# Editing a nanobody against a Halanaerobiales phosphoesterase

The nanobody covers a mostly helical surface of a phosphoesterase from Halanaerobiales, where leucines and small polar residues lie among charged side chains. Nothing here is measured in a lab: structures and outcomes alike come from a prediction model.

Target sequence: MKIGVISDTHLPGVGRKLPKKLLEELRKVDLIVHAGDLTEEKYLNCLKSLNEVKAVAGNRDSFPLQEKLNEQLSFEIANKKISVIHGHQFGGRNVLQSLNYSFPESDVIIFGHTHRPVNEELGGKLFFNPGSPTDKRLEKNHTFGIIDIGDKVNGEIKILEEGS

Starting nanobody: EVQLVESGGGLVQAGGSLRLSCVASGIVDGLDYMAWYRQPPGNERDWVATIFPDSTRYADSVKGRFTVSRDNAKNTLYLQMNSLEPEDTATYYCWDLERDIWGQGTLVTVSS

Predicted structure:
């Protein structure tokens, strides 16, 4: 089962649009997870037009979205427990330790906020931040993620072409 | 520049049918990623249906009653709406997902 993972899309924004390559990839996965900071409800509706969506509220999401979305989610796929949180709650230092403490039973922890891709396995647990497909900040590339969940969990950070 | 124009809306009684059209004008290289949305009076826009190059998706509220299709020769997207109910009353919009372009909308009113 494949999860398409995105975060920190920050739409609308000057010069920002969801790239065609991203739309093509997201319609083909089994589930879309958005780890927060969309930031307007119409962009959540855009994702729902592509596929099934699970999303959490980020700190920059509009007030109506923060009313509709939970700050965290947990669910299971193939007996793997997946937890999702934007991550703004943790102050920016020792984020992986804070995530581990907050979700001790999870096999996969998906987060965002930093706009920095993370794909690290620590203590049998996958910590995954897809980066941003539209707002890369100081990162070299715009990115999104794919997590393949079956007998094993495999995360991949996918690079989007500049200007796509 | 691509422009989208919806038509085919109107007043219809419950249980009736209606077909909406969305014509794309300008330089169009296919209508590969297109969707229908609707906005009920006093409410937000809700997703209705999406058409991809080789598949379709529908909101649960319309599945089995609505059919999205396209005619590439006419650059036209269609929404066939059957077994209409009063809750289907809304302004219906077509949306080009790739280009992020909306039509002006066409009003559908379903009377009980």
């Amino acid at each position: 089962m494949k999860i398409g993972v995105i975060s920190d899309t920050h739409l609308p924004g000057v010069g920002r649009k969801l790239p065609k390559k991203l739309l093509e990839e997201l319609r083909k996965v089994d589930l879309i997870v958005h780890a927060g900071d969309l930031t307007e409800e119409k962009y959540l509706n855009c994702l729902k037009s592509l596929n099934e969506v699970k999303a959490v509220a980020g700190n920059r999401d509009s007030f109506p979205l923060q009313e509709k979305l939970n700050e965290q989610l947990s669910f299971e796929i193939a007996n793997k427990k997946i937890s999702v949180i934007h991550g703004h709650q943790f102050g920016g230092r020792n984020v992986l330790q804070s995530l581990n403490y907050s979700f001790p039973e999870s096999d996969v922890i998906i987060f965002g906020h930093t706009h920095r891709p993370v794909n690290e396995e620590l203590g049998g647990k996958l910590f995954f931040n897809p980066g941003s497909p539209t707002d890369k900040r100081l990162e070299k590339n715009h990115t999104f993620g794919i997590i393949d969940i079956g007998d094993k969990v495999n995360g991949e950070i996918k690079i989007l072409e500049e200007g796509s | 520049e691509v422009q989208l124009v919806e038509s085919g809306g109107g007043l219809v009684q419950a249980g009736g049918s209606l077909r909406l059209s969305c014509v794309a004008s300008g330089i169009v290289d296919g209508l590969d990623y297109m969707a229908w949305y609707r906005q009920p009076p006093g409410n937000e826009r809700d997703w209705v249906a999406t058409i991809f190059p080789d598949s379709t998706r529908y909101a649960d509220s319309v599945k089995g009653r609505f059919t999205v299709s396209r005619d590439n020769a006419k650059n036209t997207l269609y929404l066939q709406m059957n077994s209409l109910e009063p809750e289907d009353t809304a302004t219906y919009y077509c949306w080009d997902l790739e280009r992020d372009i909306w039509g002006q909308g066409t009003l559908v009113t379903v009377s009980s």

Numbering is sequential along each chain, without an antibody scheme. All edits are in the binder, in its framework or its CDR loops. Each mutant is built on and compared with the reference, the best design so far.

## F52I

Problem: F52 in CDR2 rests against target R27 and L50. What happens with isoleucine?

Solution: The mutant scores below the reference and cannot be placed reliably. A branched side chain may cover this patch less well than a flat ring.

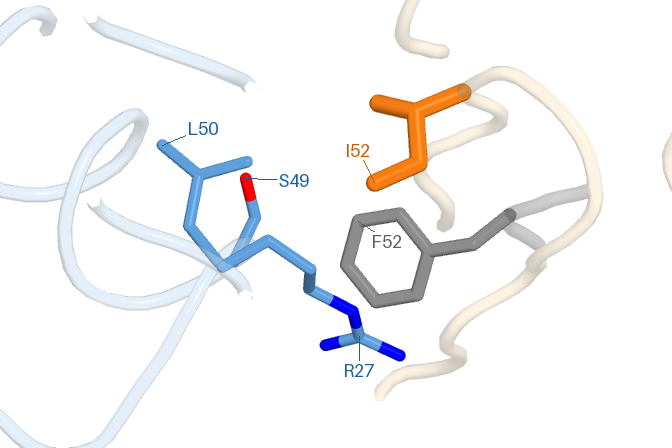
F52I near target R27, S49 and L50, with the old side chain gray, the new orange and target residues blue. These views use one predicted model apiece and draw its polar contacts as dashes; only those that persist from model to model count as bonds in the text.

## D54R

Problem: D54 in CDR2 forms a salt bridge with target R27. What does reversing its charge do?

Solution: By the model, binding is less likely. No dependable pose emerges, but repulsion between the two arginines is a plausible cause.

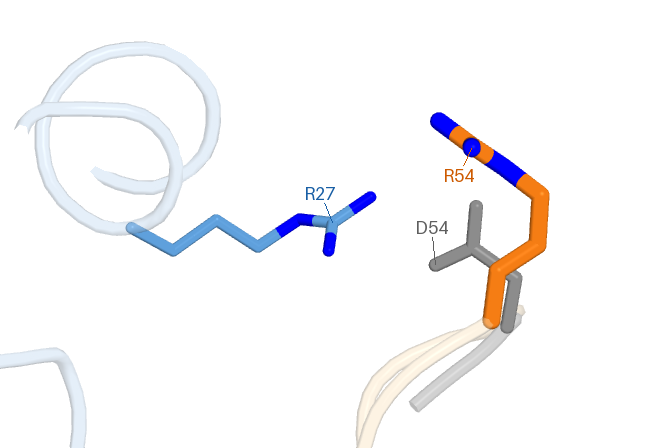
D54R laid onto the earlier pose, beside target R27.

## D32E and W95Y

Problem: D32 in CDR1 has no consistent partner, while W95 in CDR3 touches target C46. How do a longer acid and a smaller aromatic fare together?

Solution: The pair comes out ahead in the prediction and becomes the reference. Neither new residue holds a steady contact, so the gain is unexplained and belongs to neither edit individually.

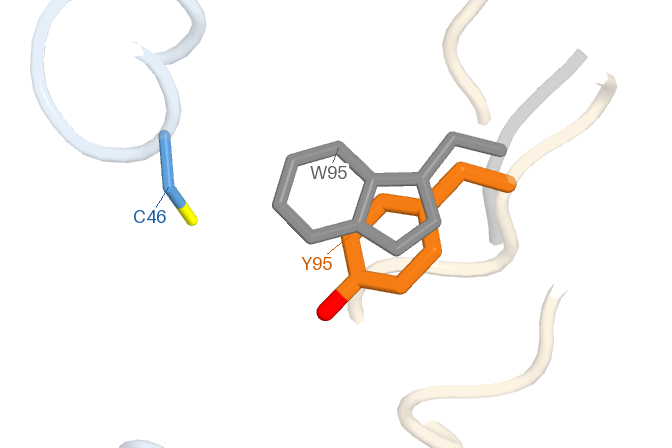
W95Y beside target C46.

## F52Q

Problem: What if glutamine replaces the CDR2 ring lying against target R27 and L50?

Solution: This mutant scores far below the reference. Its placement is uncertain, and a flexible polar amide probably substitutes poorly for a broad nonpolar face.

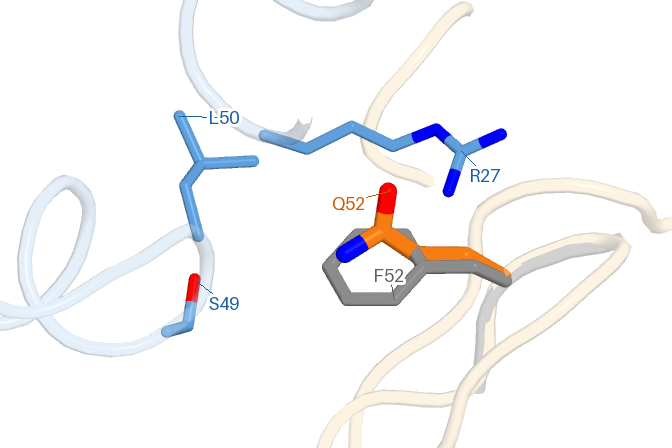
F52Q laid onto the earlier pose, near target R27, S49 and L50.

## L97S

Problem: L97 in CDR3 leans on target L50. What follows from a small, polar serine?

Solution: The mutant is more likely to bind, by the model, and the edit is kept. S97 hydrogen-bonds to target S49, while binder T50 and W102 gain packing against target S49 and N45, respectively. Less bulk may let the surfaces settle together.

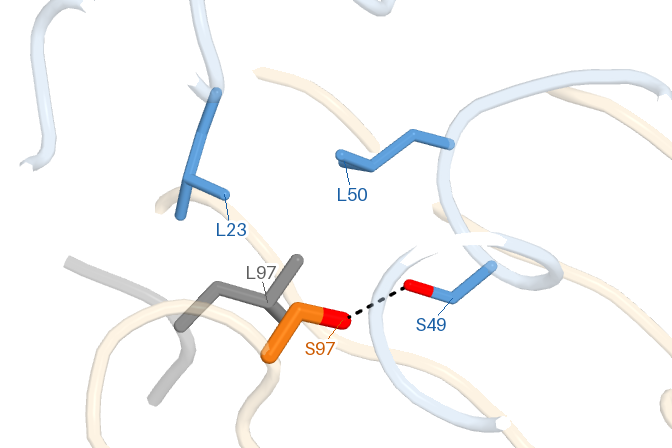
L97S near target L23, S49 and L50.

## T50D

Problem: T50 in CDR2 touches target S49 and hydrogen-bonds to its backbone. How does aspartate compare?

Solution: It comes out behind in the prediction. D50 forms a salt bridge with target R27, but binder Y37 loses its bond to the target's N45 backbone, and binder E44 its bridge to target K68. The new pairing seems to draw the binder off other anchors.

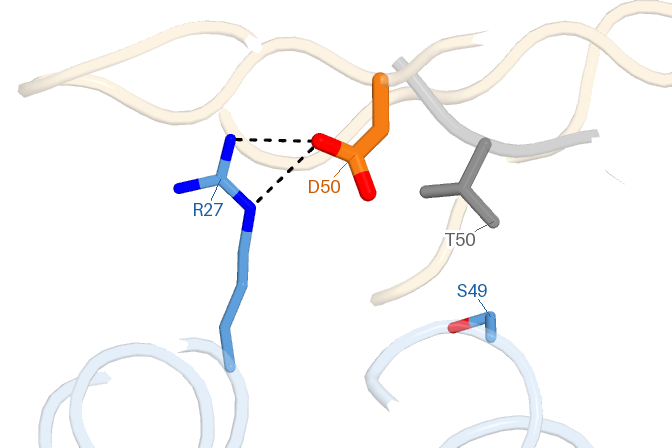
T50D near target R27 and S49.

## F52Q and R99W

Problem: Binder F52 covers target R27 and L50, and R99 in CDR3 grazes target K17. What results from glutamine and tryptophan together?

Solution: The model makes binding far less likely and finds no clear pose. F52Q alone has a similar effect, so it may be enough to explain this.

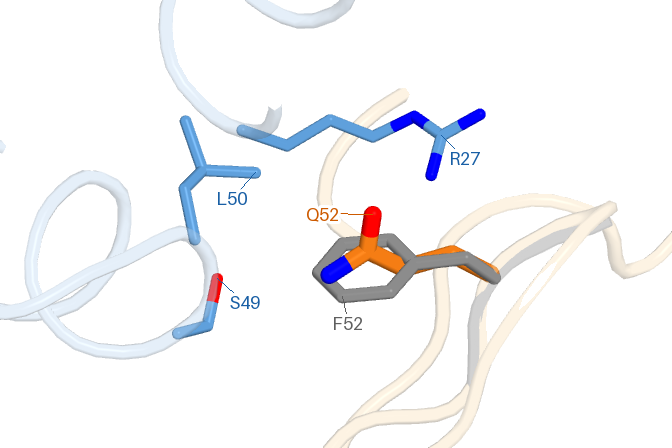
F52Q laid onto the earlier pose, beside target R27, S49 and L50.

## E98Y

Problem: E98 in CDR3 contacts target K20 and L23, forming a salt bridge with the lysine. What does a neutral tyrosine do?

Solution: The mutant scores above the reference and replaces it. Y98 touches both residues without the bridge. Its ring probably suits the leucine and the lysine's hydrocarbon stem.

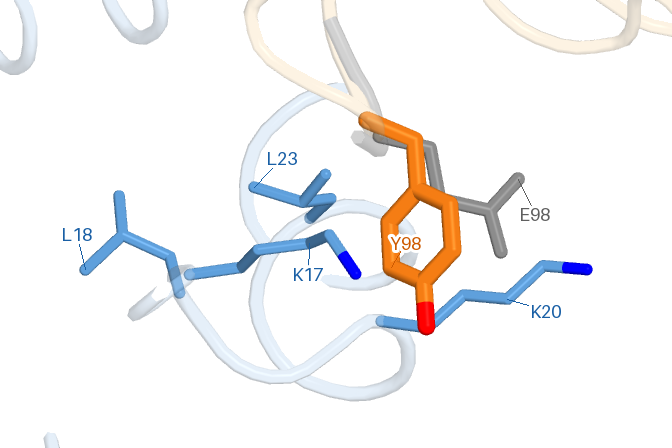
E98Y near target K17, L18, K20 and L23.

## Y95I

Problem: Y95 in CDR3 now lies against target C46 and S49. How does isoleucine fare there?

Solution: The prediction puts it behind. I95 finds no lasting contact, and binder Y37 loses its hold on target S49. The shorter side chain may not reach the helix.

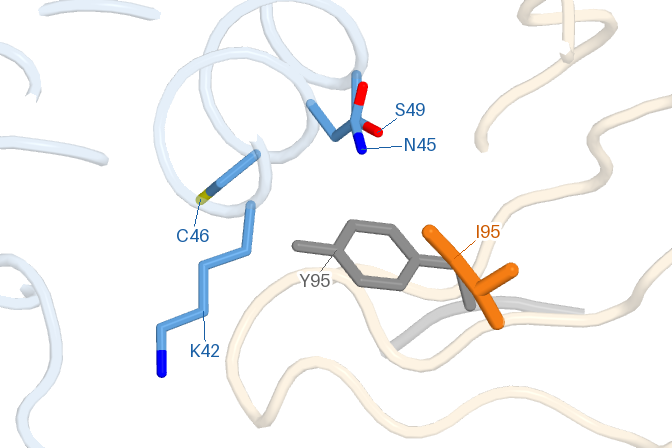
Y95I near target K42, N45, C46 and S49.

## Y33P

Problem: Y33 in CDR1 now meets target R27 and L50. What happens with a compact, rigid proline?

Solution: This mutant comes out ahead in the prediction and is the new reference. P33 still touches target L50, and binder Y98 reaches target E24, although binder S55 and R57 lose hydrogen bonds. Proline may steady the loop or leave room for Y98.

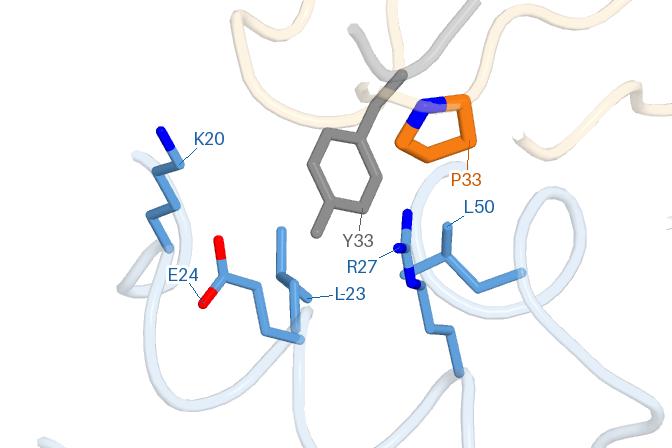
Y33P near target K20, L23, E24, R27 and L50.

## P53L

Problem: P53 in CDR2 only brushes target R27. What does a larger leucine bring?

Solution: The mutant scores far below the reference. L53 presses against target E24 and R27, but binder Y37 loses its backbone bonds to target N45 and S49. The added bulk, or a looser loop, probably shifts the whole binder.

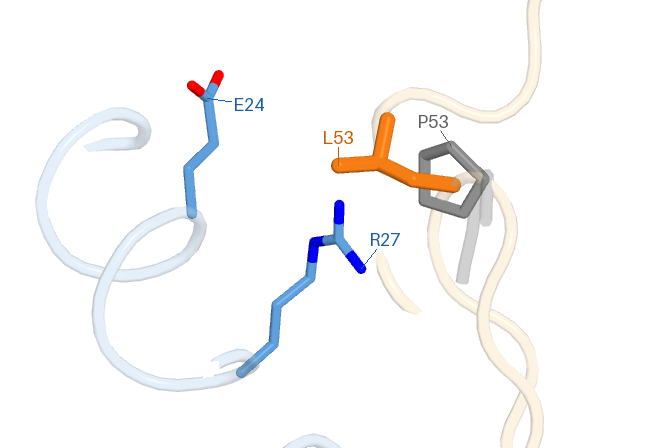
P53L near target E24 and R27, with the old binder laid onto the new pose.

## Y95W

Problem: Binder Y95 contacts target C46 and S49. What if the original tryptophan returns?

Solution: Binding becomes far less likely, by the model, and the pose is unresolved. Tryptophan may be too large for this interface. Changed alone, the position favors tyrosine, at least in this reference.

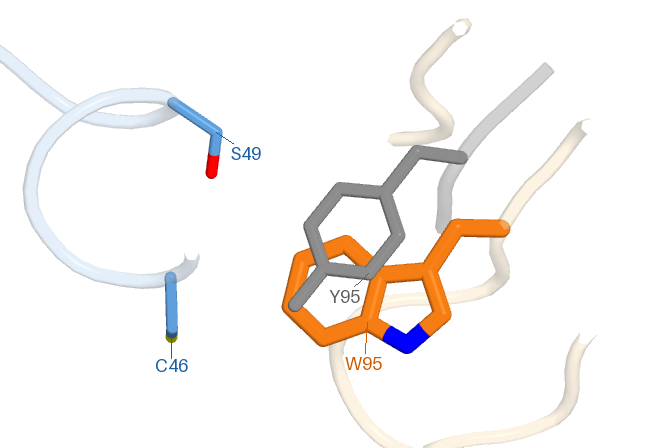
Y95W beside target C46 and S49.

## R99W

Problem: R99 in CDR3 has just a glancing contact with target K17. What does tryptophan do on its own?

Solution: It comes out far behind in the prediction. W99 also only skims K17, while binder E32 loses a salt bridge with target K20. An altered loop shape is possible, but the contacts hardly explain so large a drop.

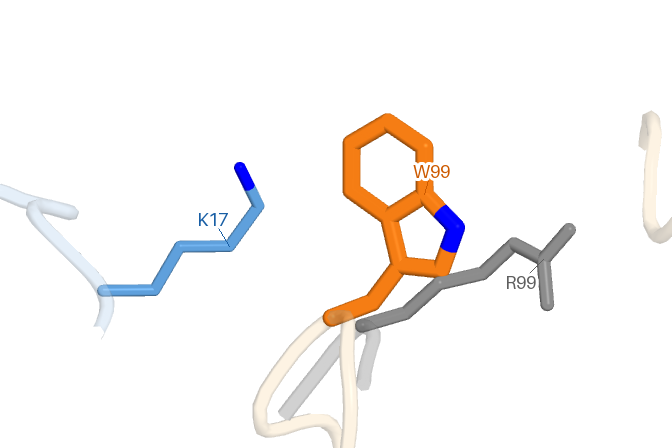
R99W beside target K17.

## S97R

Problem: S97 in CDR3 hydrogen-bonds to target S49 and touches target L50. How does a long, charged arginine compare?

Solution: The mutant scores far below the reference, with no trustworthy placement. Arginine probably crowds a space that fits serine.

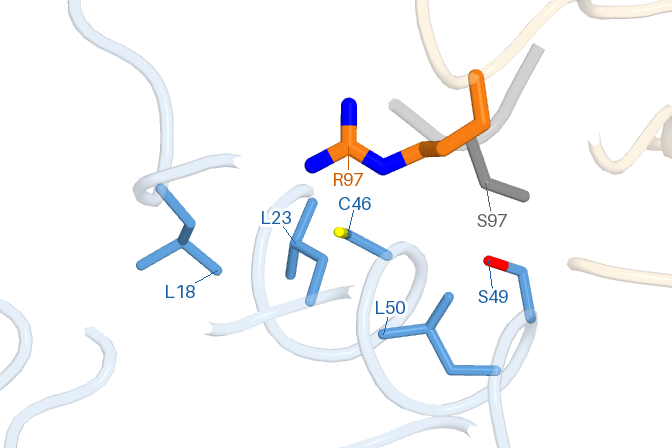
S97R near target L18, L23, C46, S49 and L50.

## S97L

Problem: What if the same serine, next to target S49 and L50, reverts to leucine?

Solution: By the model, this mutant is far less likely to bind. L97 touches both residues but lacks serine's hydrogen bond, and binder P33 and Y98 lose contact with target L50 and E24, respectively. Both small size and a hydroxyl may matter here.

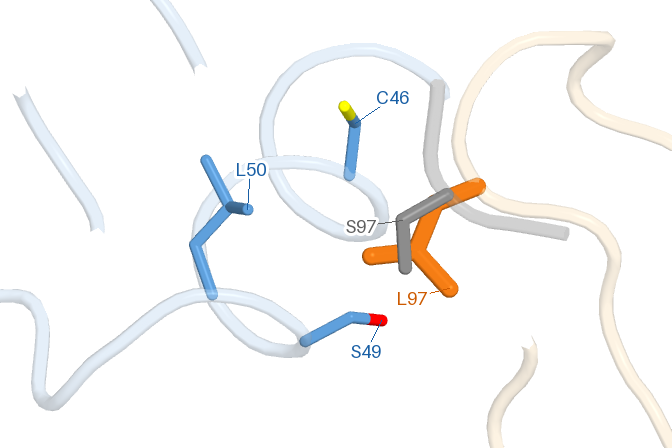
S97L near target C46, S49 and L50.

## E32D and R57M

Problem: E32 in CDR1 pairs with target K20, and R57 in CDR2 rests on target N51. What do a shorter acid and a neutral methionine do?

Solution: Together they come out far behind in the prediction, without a reliable pose. Aspartate may fall short of the lysine, or methionine may suit the polar edge poorly, but the two effects cannot be separated.

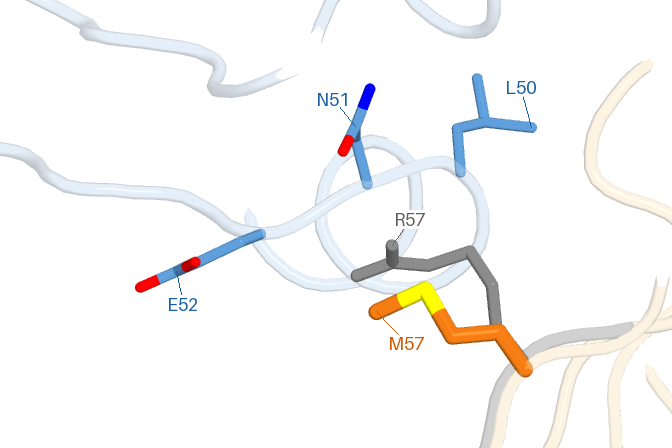
R57M laid onto the earlier pose, near target L50, N51 and E52.

## D32E, Y33P, W95Y, L97S and E98Y together

The best design carries these edits. It scores far above the starting nanobody, and its interface is predicted with confidence.

Final sequence: EVQLVESGGGLVQAGGSLRLSCVASGIVDGLEPMAWYRQPPGNERDWVATIFPDSTRYADSVKGRFTVSRDNAKNTLYLQMNSLEPEDTATYYCYDSYRDIWGQGTLVTVSS

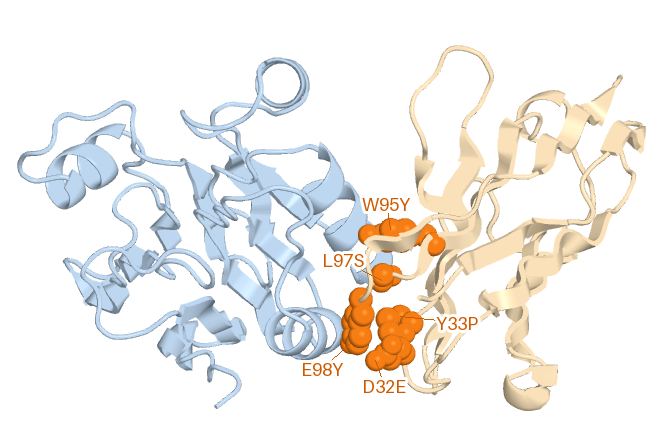
The whole final complex, with the target pale blue, the binder pale orange and side chains that differ from the start as orange spheres.

The predictions favor a close fit around target S49 and L50. On the binder, this means an aromatic F52, a compact P33, small hydroxyl-bearing T50 and S97, and tyrosine at 95 over either isoleucine or tryptophan. The framework takes part too: Y37 hydrogen-bonds to the target backbone at N45 and S49, and binder W47 lies against that serine.

Along the target helix bearing K20, L23, E24 and R27, the predictions favor tyrosine over glutamate at binder position 98. Binder E32, E44 and D100 add salt bridges to target K20, K68 and K42, respectively.

They also favor keeping binder P53 and R99, slight as their contacts are. The edits to avoid are those that remove the ring at 52, add bulk at 97, put a positive charge at 54, or gain a local contact at the expense of Y37's hydrogen bonds.